The target is a bacterial DUF86 domain-containing protein.

Target sequence: MQPESKSLLHDVVRSIQSIRTFVHGRTFEQYKEDELLRSAVERKLEIIGEALNLLHKREPEVASALPDHRAAISFRNILIHGYSRVDHAIVWTVVTGRLEPLERAAKALLEAPEP

Starting minibinder: MSEILIYILRLLIDILKDLKKDKKGDKKDKKEKIELAKDAIKFGYELFKDNEKEKKIFKKVVKKIKKKLKKLEKN

Computed backbone of the complex, before any changes:
Amino acid sequence: MQPESKSLLHDVVRSIQSIRTFVHGRTFEQYKEDELLRSAVERKLEIIGEALNLLHKREPEVASALPDHRAAISFRNILIHGYSRVDHAIVWTVVTGRLEPLERAAKALLEAPEP
Amino acid sequence: MSEILIYILRLLIDILKDLKKDKKGDKKDKKEKIELAKDAIKFGYELFKDNEKEKKIFKKVVKKIKKKLKKLEKN
């Protein structure tokens, strides 16, 4: 795995960890009413999607080991283009239910020895 | 039906309704709405690819939306 791809995977892991910290102990209603929290979470999702987009282009075999990586790329684009149209509930559902497998796989790739 | 599937389908339908209402609208604004719809379609395909029931429902709705989007893109 190339050094730049390791850097991209670190960005993904750190951004997921930031999201977890930001939403920890919060309900959806609290998330929905907190514009600063929503903005911080959305920004981290954009970083994740951009990092996965670059990883997909640079080393597609590494990217293919990450569950939902293409979905995350597409979600970044939705957040950028659809700002006012995206129901906050979909973002909440994604961050509370879909990021853990991606984080686990990214960590595993960073910790794996090279053959 | 999962909450994410419902929200994505609702987003696509809302975009299509806005495009129909805005027939004489700004070409740039129309193009941005079409690109948003395309991104939502890509997101859904990738997200639902491993759930055959959600995948089938999503494909049916997307087939109709793509026909309408192609028509609107030509104008």

All structures and effects on binding described here came from computational prediction, and none was measured at the bench.

The first variant combined E3F in the binder's first helix with L36M and F43Y in its second. E3 had only grazed target T93, L36 had packed against target I78, H81 and G82, and F43 against target A71, F75 and I78. The modelled interaction became much weaker, with no reliable pose to inspect. A tyrosine hydroxyl may have been costly on such a nonpolar patch, although the three substitutions could not be separated. The starting sequence remained the working design.

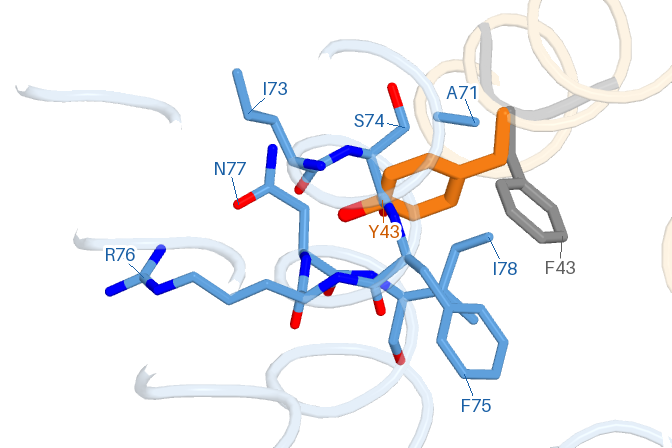
F43Y is overlaid on the earlier pose near target A71, F75 and I78, with the old side chain gray, the new one orange and target residues blue. Each close-up shows one of several predicted models, with close polar atoms joined by dashes; only those that persist from model to model count as bonds in the text.

Next came I8M in the first helix, where isoleucine had brushed target I90, and L47V in the second, where leucine had rested on target R98. The pair was predicted to be neutral and was not kept. M8 packed against target I90, while the shorter V47 hardly reached target R98, so a small gain may have offset a small loss.

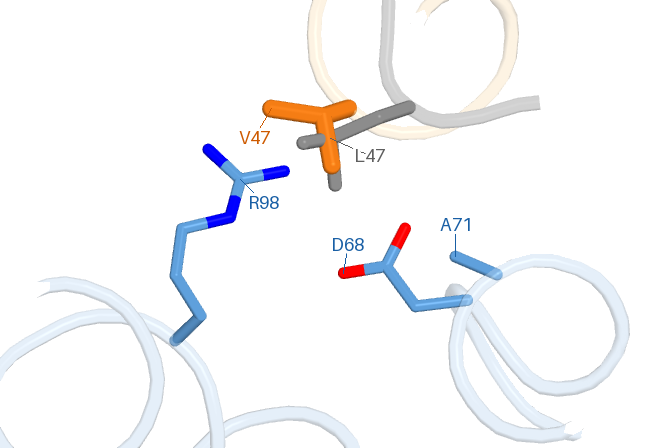
L47V is shown with target D68, A71 and R98.

Y7L replaced a first-helix tyrosine lying on target D87 and I90, and E32Q removed a charge from a second-helix position with no steady contact. The modelled interaction grew much stronger, and this became the working design. L7 packed on target A89 and I90, and Q32 lightly touched target Y83. Binder L11 moved from target R85 to I90, while binder K33 and L36 settled against R85, the latter leaving target H81. Leucine plausibly fitted the small aliphatic patch better than tyrosine, but the loss of the charge at 32 may also have contributed.

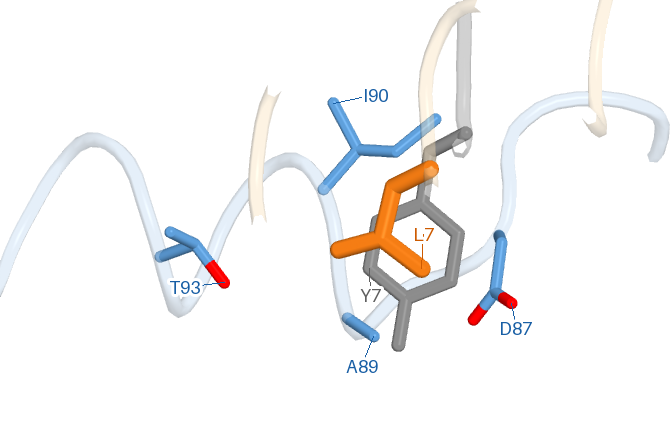
Y7L is shown with target D87, A89, I90 and T93.

Two second-helix substitutions followed, E35L and A40F, at positions that had just touched target H81 and I78, respectively. Predicted binding was essentially unchanged, and the working design stood. L35 made no steady contact. F40 reached target I78 and I90, but binder L36 lost the former and binder I8 the latter, suggesting that the ring displaced about as much packing as it added.

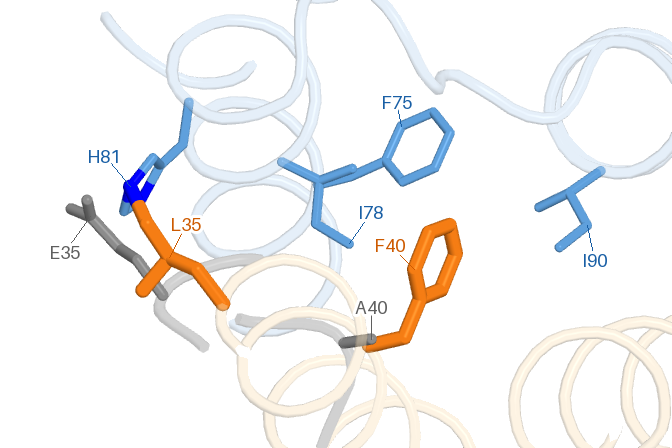
A40F and E35L are shown with target F75, I78, H81 and I90.

I4K and L11E both altered the first helix, where I4 had lain against target I90 and T93, and L11 against target I90. Together they were predicted to be strongly deleterious, and no dependable pose emerged. Two charges beside an isoleucine would probably have had to shed water with little in return.

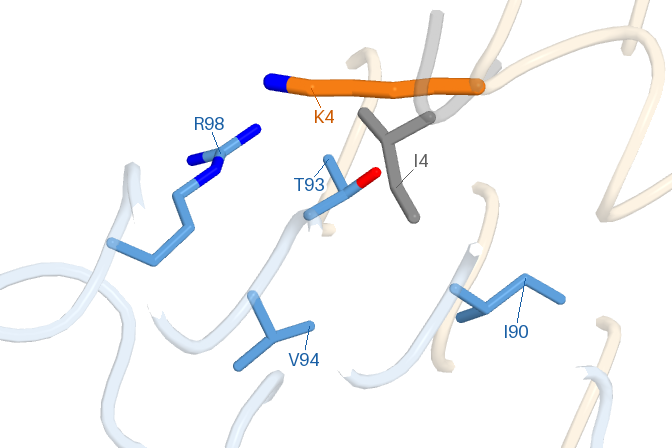
I4K is shown with target I90, T93, V94 and R98.

The next variant carried L7F and L47I, replacing the leucines on target A89 and I90 and on target R98, respectively. The modelled interaction weakened. F7 lay on target V86, D87 and I90, while I47 contacted target A71 and R98. Binder E3 gained a hydrogen bond to target T93, but binder I8 and L11 both lost target I90. Like the original tyrosine, the ring at 7 sat toward target D87, which hinted that aromatics fitted less well here, though L47I could have shared the cost.

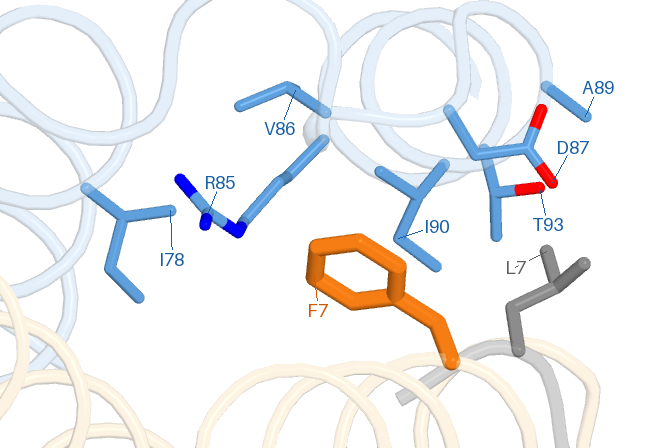
L7F is shown with target V86, D87, A89 and I90.

K42E and E46K swapped charges along the second helix. K42 had skimmed target S74, and E46 had packed on target R70 and A71. The swap was predicted to be highly deleterious. K46 retained only target A71, E42 barely reached target R70 and S74, and binder L7 and L11 slipped off target A89 and I90, respectively. Repulsion between the new lysine and target R70 was a likely cause.

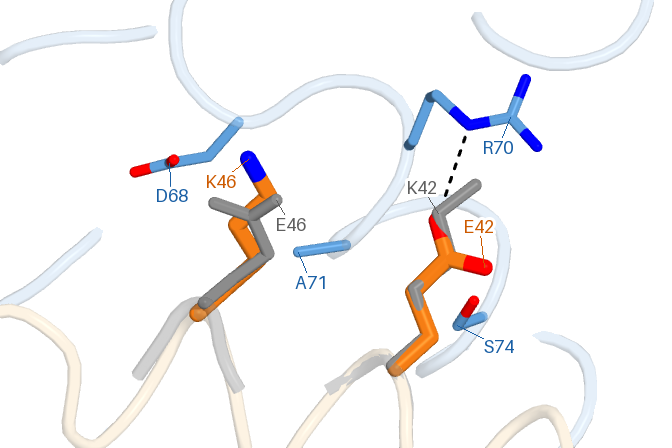
E46K and K42E are shown near target R70, A71 and S74, with the old binder overlaid on the new pose.

L11Q, E46D and K49E were then tried together. L11 had touched target I90, E46 had lain on target R70 and A71, and K49, in the loop after the second helix, had no steady partner. A much stronger modelled interaction made this the working design. Q11 hydrogen-bonded to the backbone of target R85 and D87 while packing on target V86, D87 and I90. D46 kept the old contacts and added a hydrogen bond to target S74, and E49 formed a salt bridge with target R70. Binder R10 also paired with target D87, and binder Q32 hydrogen-bonded to target R85, from which the like-charged binder K33 withdrew.

No substitution could be credited alone, but each made chemical sense: an amide could satisfy the exposed backbone of a target loop, a short carboxylate could accept a bond from serine, and a glutamate complemented arginine.

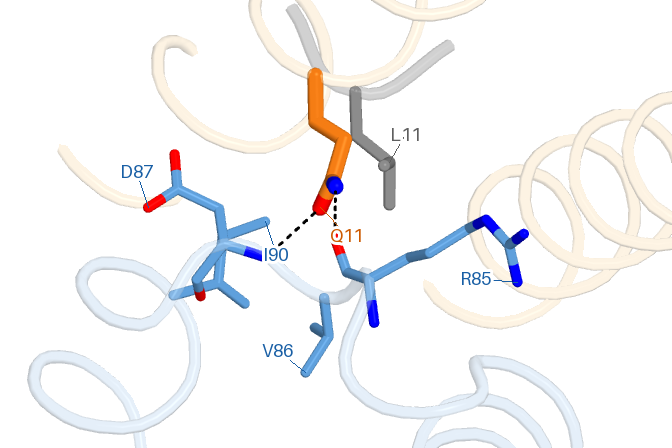
L11Q is shown with target R85, V86, D87 and I90.

L47A trimmed a leucine that by now touched both target A71 and R98, and K70A changed a third-helix lysine with no steady target contact. The modelled interaction got weaker. A47 made only a backbone hydrogen bond to target R98, binder A70 touched nothing on the target, and binder I4 shifted from target I90 toward R98. Lost packing at 47 was the likelier explanation.

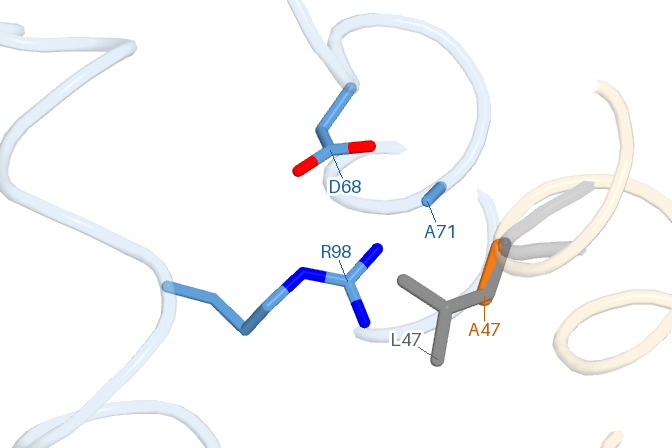
L47A is shown with target D68, A71 and R98.

Another variant paired D39V with L47N. D39, midway along the second helix, had packed on target N77, I78 and H81 and hydrogen-bonded to the histidine, while L47 had covered target A71 and R98. The predicted effect was severely deleterious, leaving no trustworthy pose. Valine could not have made that hydrogen bond, and asparagine was a poor substitute for a nonpolar contact, so either might have been responsible.

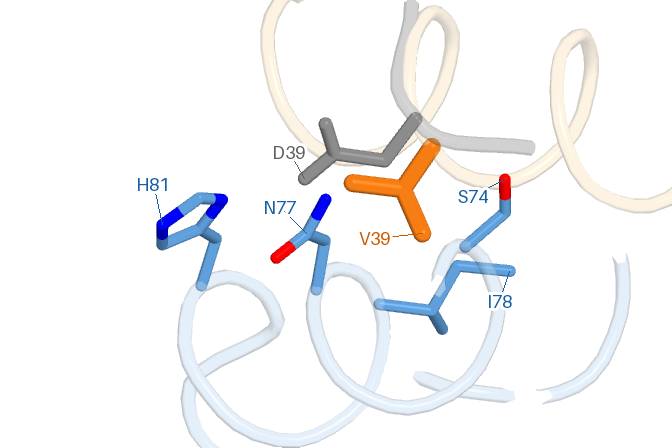
D39V is overlaid on the earlier pose near target S74, N77, I78 and H81.

E35N and F48Y came next, both in the second helix. E35 now packed against target H81, whereas F48 only grazed target R98. These were predicted to be deleterious. N35 lost the histidine, Y48 remained marginal, and binder I4 again traded target I90 for R98. Asparagine may have been too short, although an effect of the tyrosine could not be excluded.

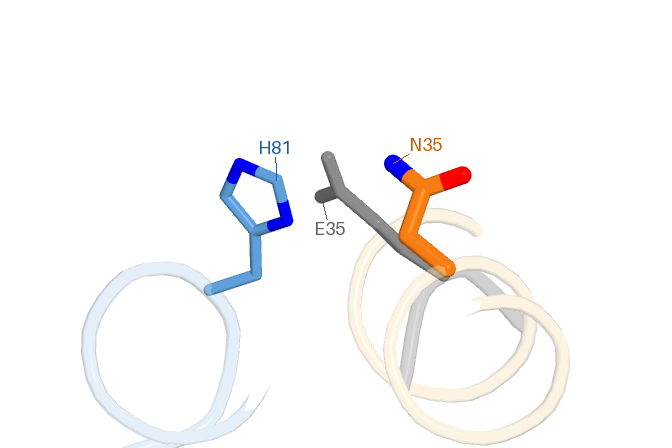
E35N is shown with target H81.

I4L changed the shape of the residue on target I90 and T93, and L47F enlarged the one on target A71 and R98. The result was a weaker modelled interaction. L4 kept its contacts and added target V94, F47 had the same partners as leucine, and binder L36 picked up target G82. The contacts did not explain the decline.

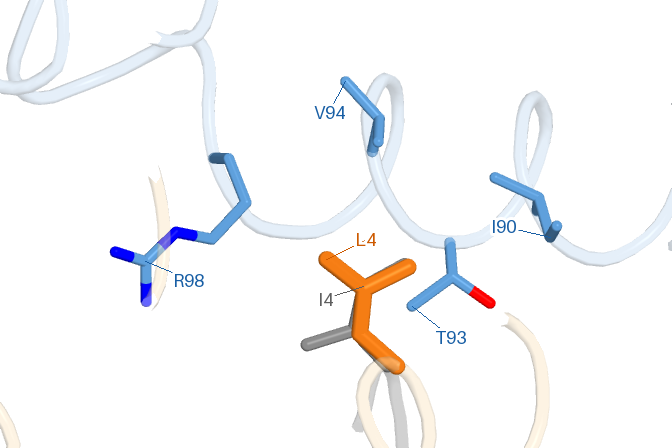
I4L is shown with target I90, T93, V94 and R98.

I4L, again at the contact with target I90 and T93, was then combined with K38R in the second helix and K55Y in the third. Neither lysine had steadily touched the target. This combination was predicted to be neutral and was not adopted. L4 spread over target I90, T93, V94 and R98, while R38 and Y55 found no steady partners. Leucine thus seemed acceptable at 4, pointing to L47F as the probable liability in the preceding variant.

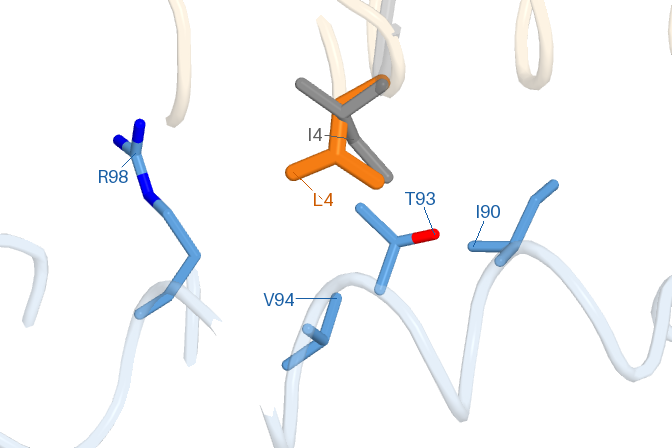
I4L is shown in this variant among target I90, T93, V94 and R98.

The following variant joined L36F, at a leucine resting on target R85, to L47A, at the contact with target A71 and R98. The modelled interaction lost strength. F36 reached target I78, R85 and V86, but A47 again offered only a backbone hydrogen bond to target R98, and binder I4 left target I90. The resemblance to the earlier L47A variant implicated the alanine, for which the larger ring apparently did not compensate.

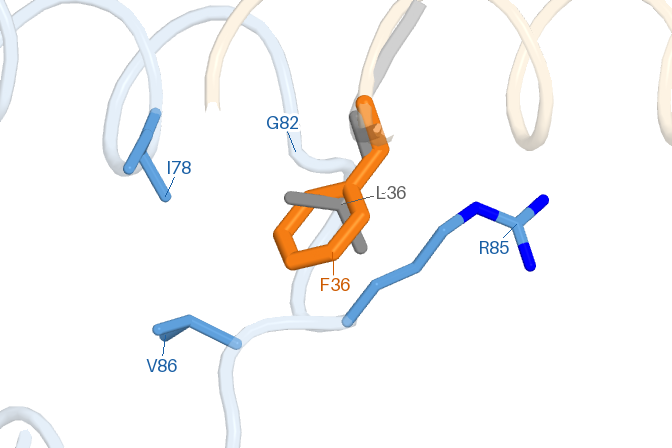
L36F is shown with target I78, G82, R85 and V86.

I8V, R10H and D46Y were introduced together. I8 had lightly touched target I90, R10 had formed a salt bridge with target D87, and D46 had packed on target R70 and A71 and hydrogen-bonded to S74. The modelled interaction became far weaker, and the pose shifted. V8 packed on target I90, H10 had no steady contact, and Y46 lay against target D68, A71 and R98, with a backbone hydrogen bond to the last. Binder Q11 lost its bond to the backbone of target R85. A bulky ring in place of the aspartate may have moved the binder enough to disturb distant contacts.

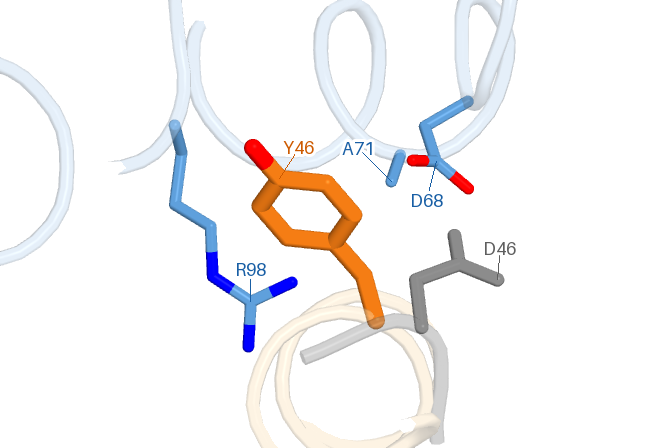
D46Y is shown near target D68, A71 and R98, with the old binder overlaid on the new pose.

E35A and L36V shortened neighbouring residues that had packed on target H81 and R85, respectively. The prediction was deleterious. A35 made no steady contact, V36 touched target G82 instead, binder K33 came near the like-charged target R85, and binder I4 lost target I90. Reduced reach was a plausible cause, though the neutral E35L variant had also lacked the histidine contact, on an earlier design where it was only marginal.

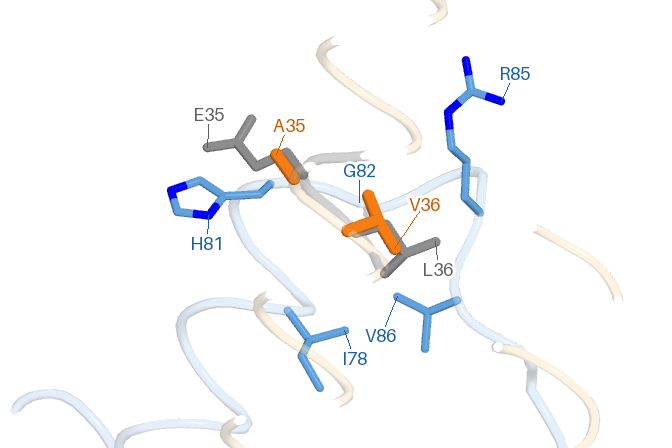
L36V and E35A are shown with target H81, G82 and R85.

K33Q altered a second-helix lysine that scarcely met target R85, while F43S replaced the ring lying across target A71, S74, F75 and I78. The modelled interaction weakened sharply, and the binder could not be placed with confidence. Removing the large hydrophobic side chain at the middle of the interface was the more probable cause.

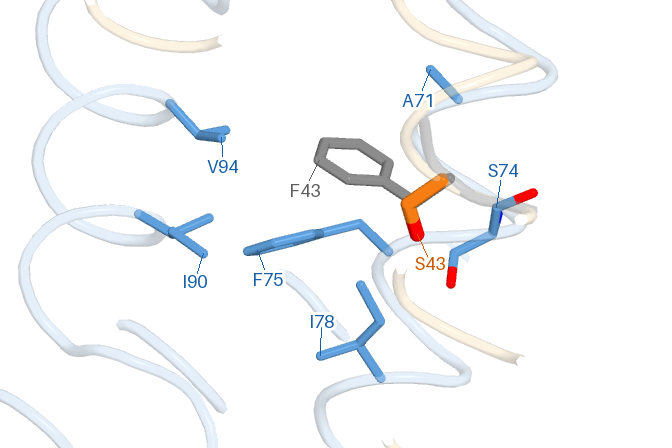
F43S is overlaid on the earlier pose near target A71, S74, F75 and I78.

R10M, A40V and E49D made up the next variant. R10 and E49 had formed salt bridges with target D87 and R70, respectively, and A40 had brushed target I78. The net effect was predicted to be neutral, so the working design stayed. M10 lost its partner, V40 remained marginal, and D49 kept the bridge to target R70, now joined by binder D46. Either the bridge to target D87 mattered little, or the extra pairing offset its loss.

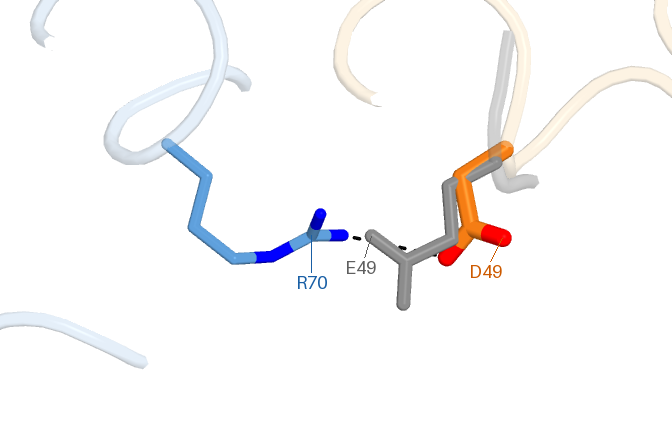
E49D is shown with target R70.

Q11R and L47E placed charges at the glutamine bonded to the backbone of target R85 and D87 and at the leucine on target A71 and R98. This was predicted to be very deleterious, and no credible pose was obtained. Arginine probably could not reproduce the amide's fit and risked repulsion from target R85. Glutamate might have been expected to suit target R98, but any such attraction did not rescue the pair.

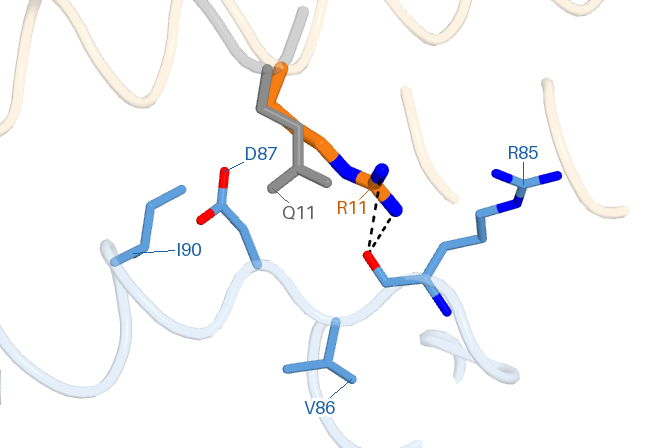
Q11R is shown with target R85, V86, D87 and I90.

The best design overall carried Y7L, L11Q, E32Q, E46D and K49E. Its modelled interaction was much stronger than that of the starting design, and its interface was predicted with confidence.

Final sequence: MSEILILILRQLIDILKDLKKDKKGDKKDKKQKIELAKDAIKFGYDLFEDNEKEKKIFKKVVKKIKKKLKKLEKN

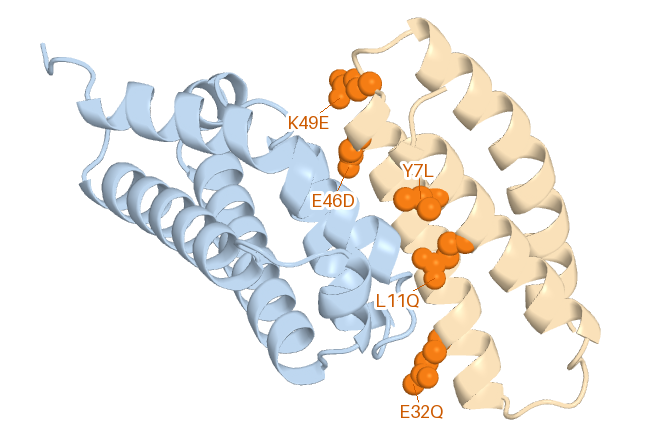
The final complex is shown with the target pale blue, the binder pale orange and the side chains that differ from the start as orange spheres.

Taken together, the predictions favored a nonpolar contact surface on two binder helices, supported by well-matched polar groups, although most positions were only changed alongside others. On the first helix they favored isoleucine or leucine at 4 and leucine at 7, covering target A89, I90 and T93, and glutamine at 11 to engage the backbone of the target R85–D87 loop. On the second they favored phenylalanine at 43 against target A71, F75 and I78, and leucine at 47 against target A71 and R98, where valine had been tolerated in one early variant.

Among the polar positions, the preferred designs had aspartate at 39 for target H81, aspartate at 46 for target S74, and either acid at 49 for target R70. Target R85 was met by binder D29, Q32 and L36, while the salt bridge from binder R10 appeared replaceable. The predictions argued against charges at 4, 11 or 47, aromatics at 7, 46 or 47, lysine beside target R70, hydroxyl-bearing replacements for F43, and trimming 35, 36 or 47 to side chains too short to reach their partners. Added hydrophobic bulk at 8, 36 or 40 made more contacts, but none of those variants improved predicted binding.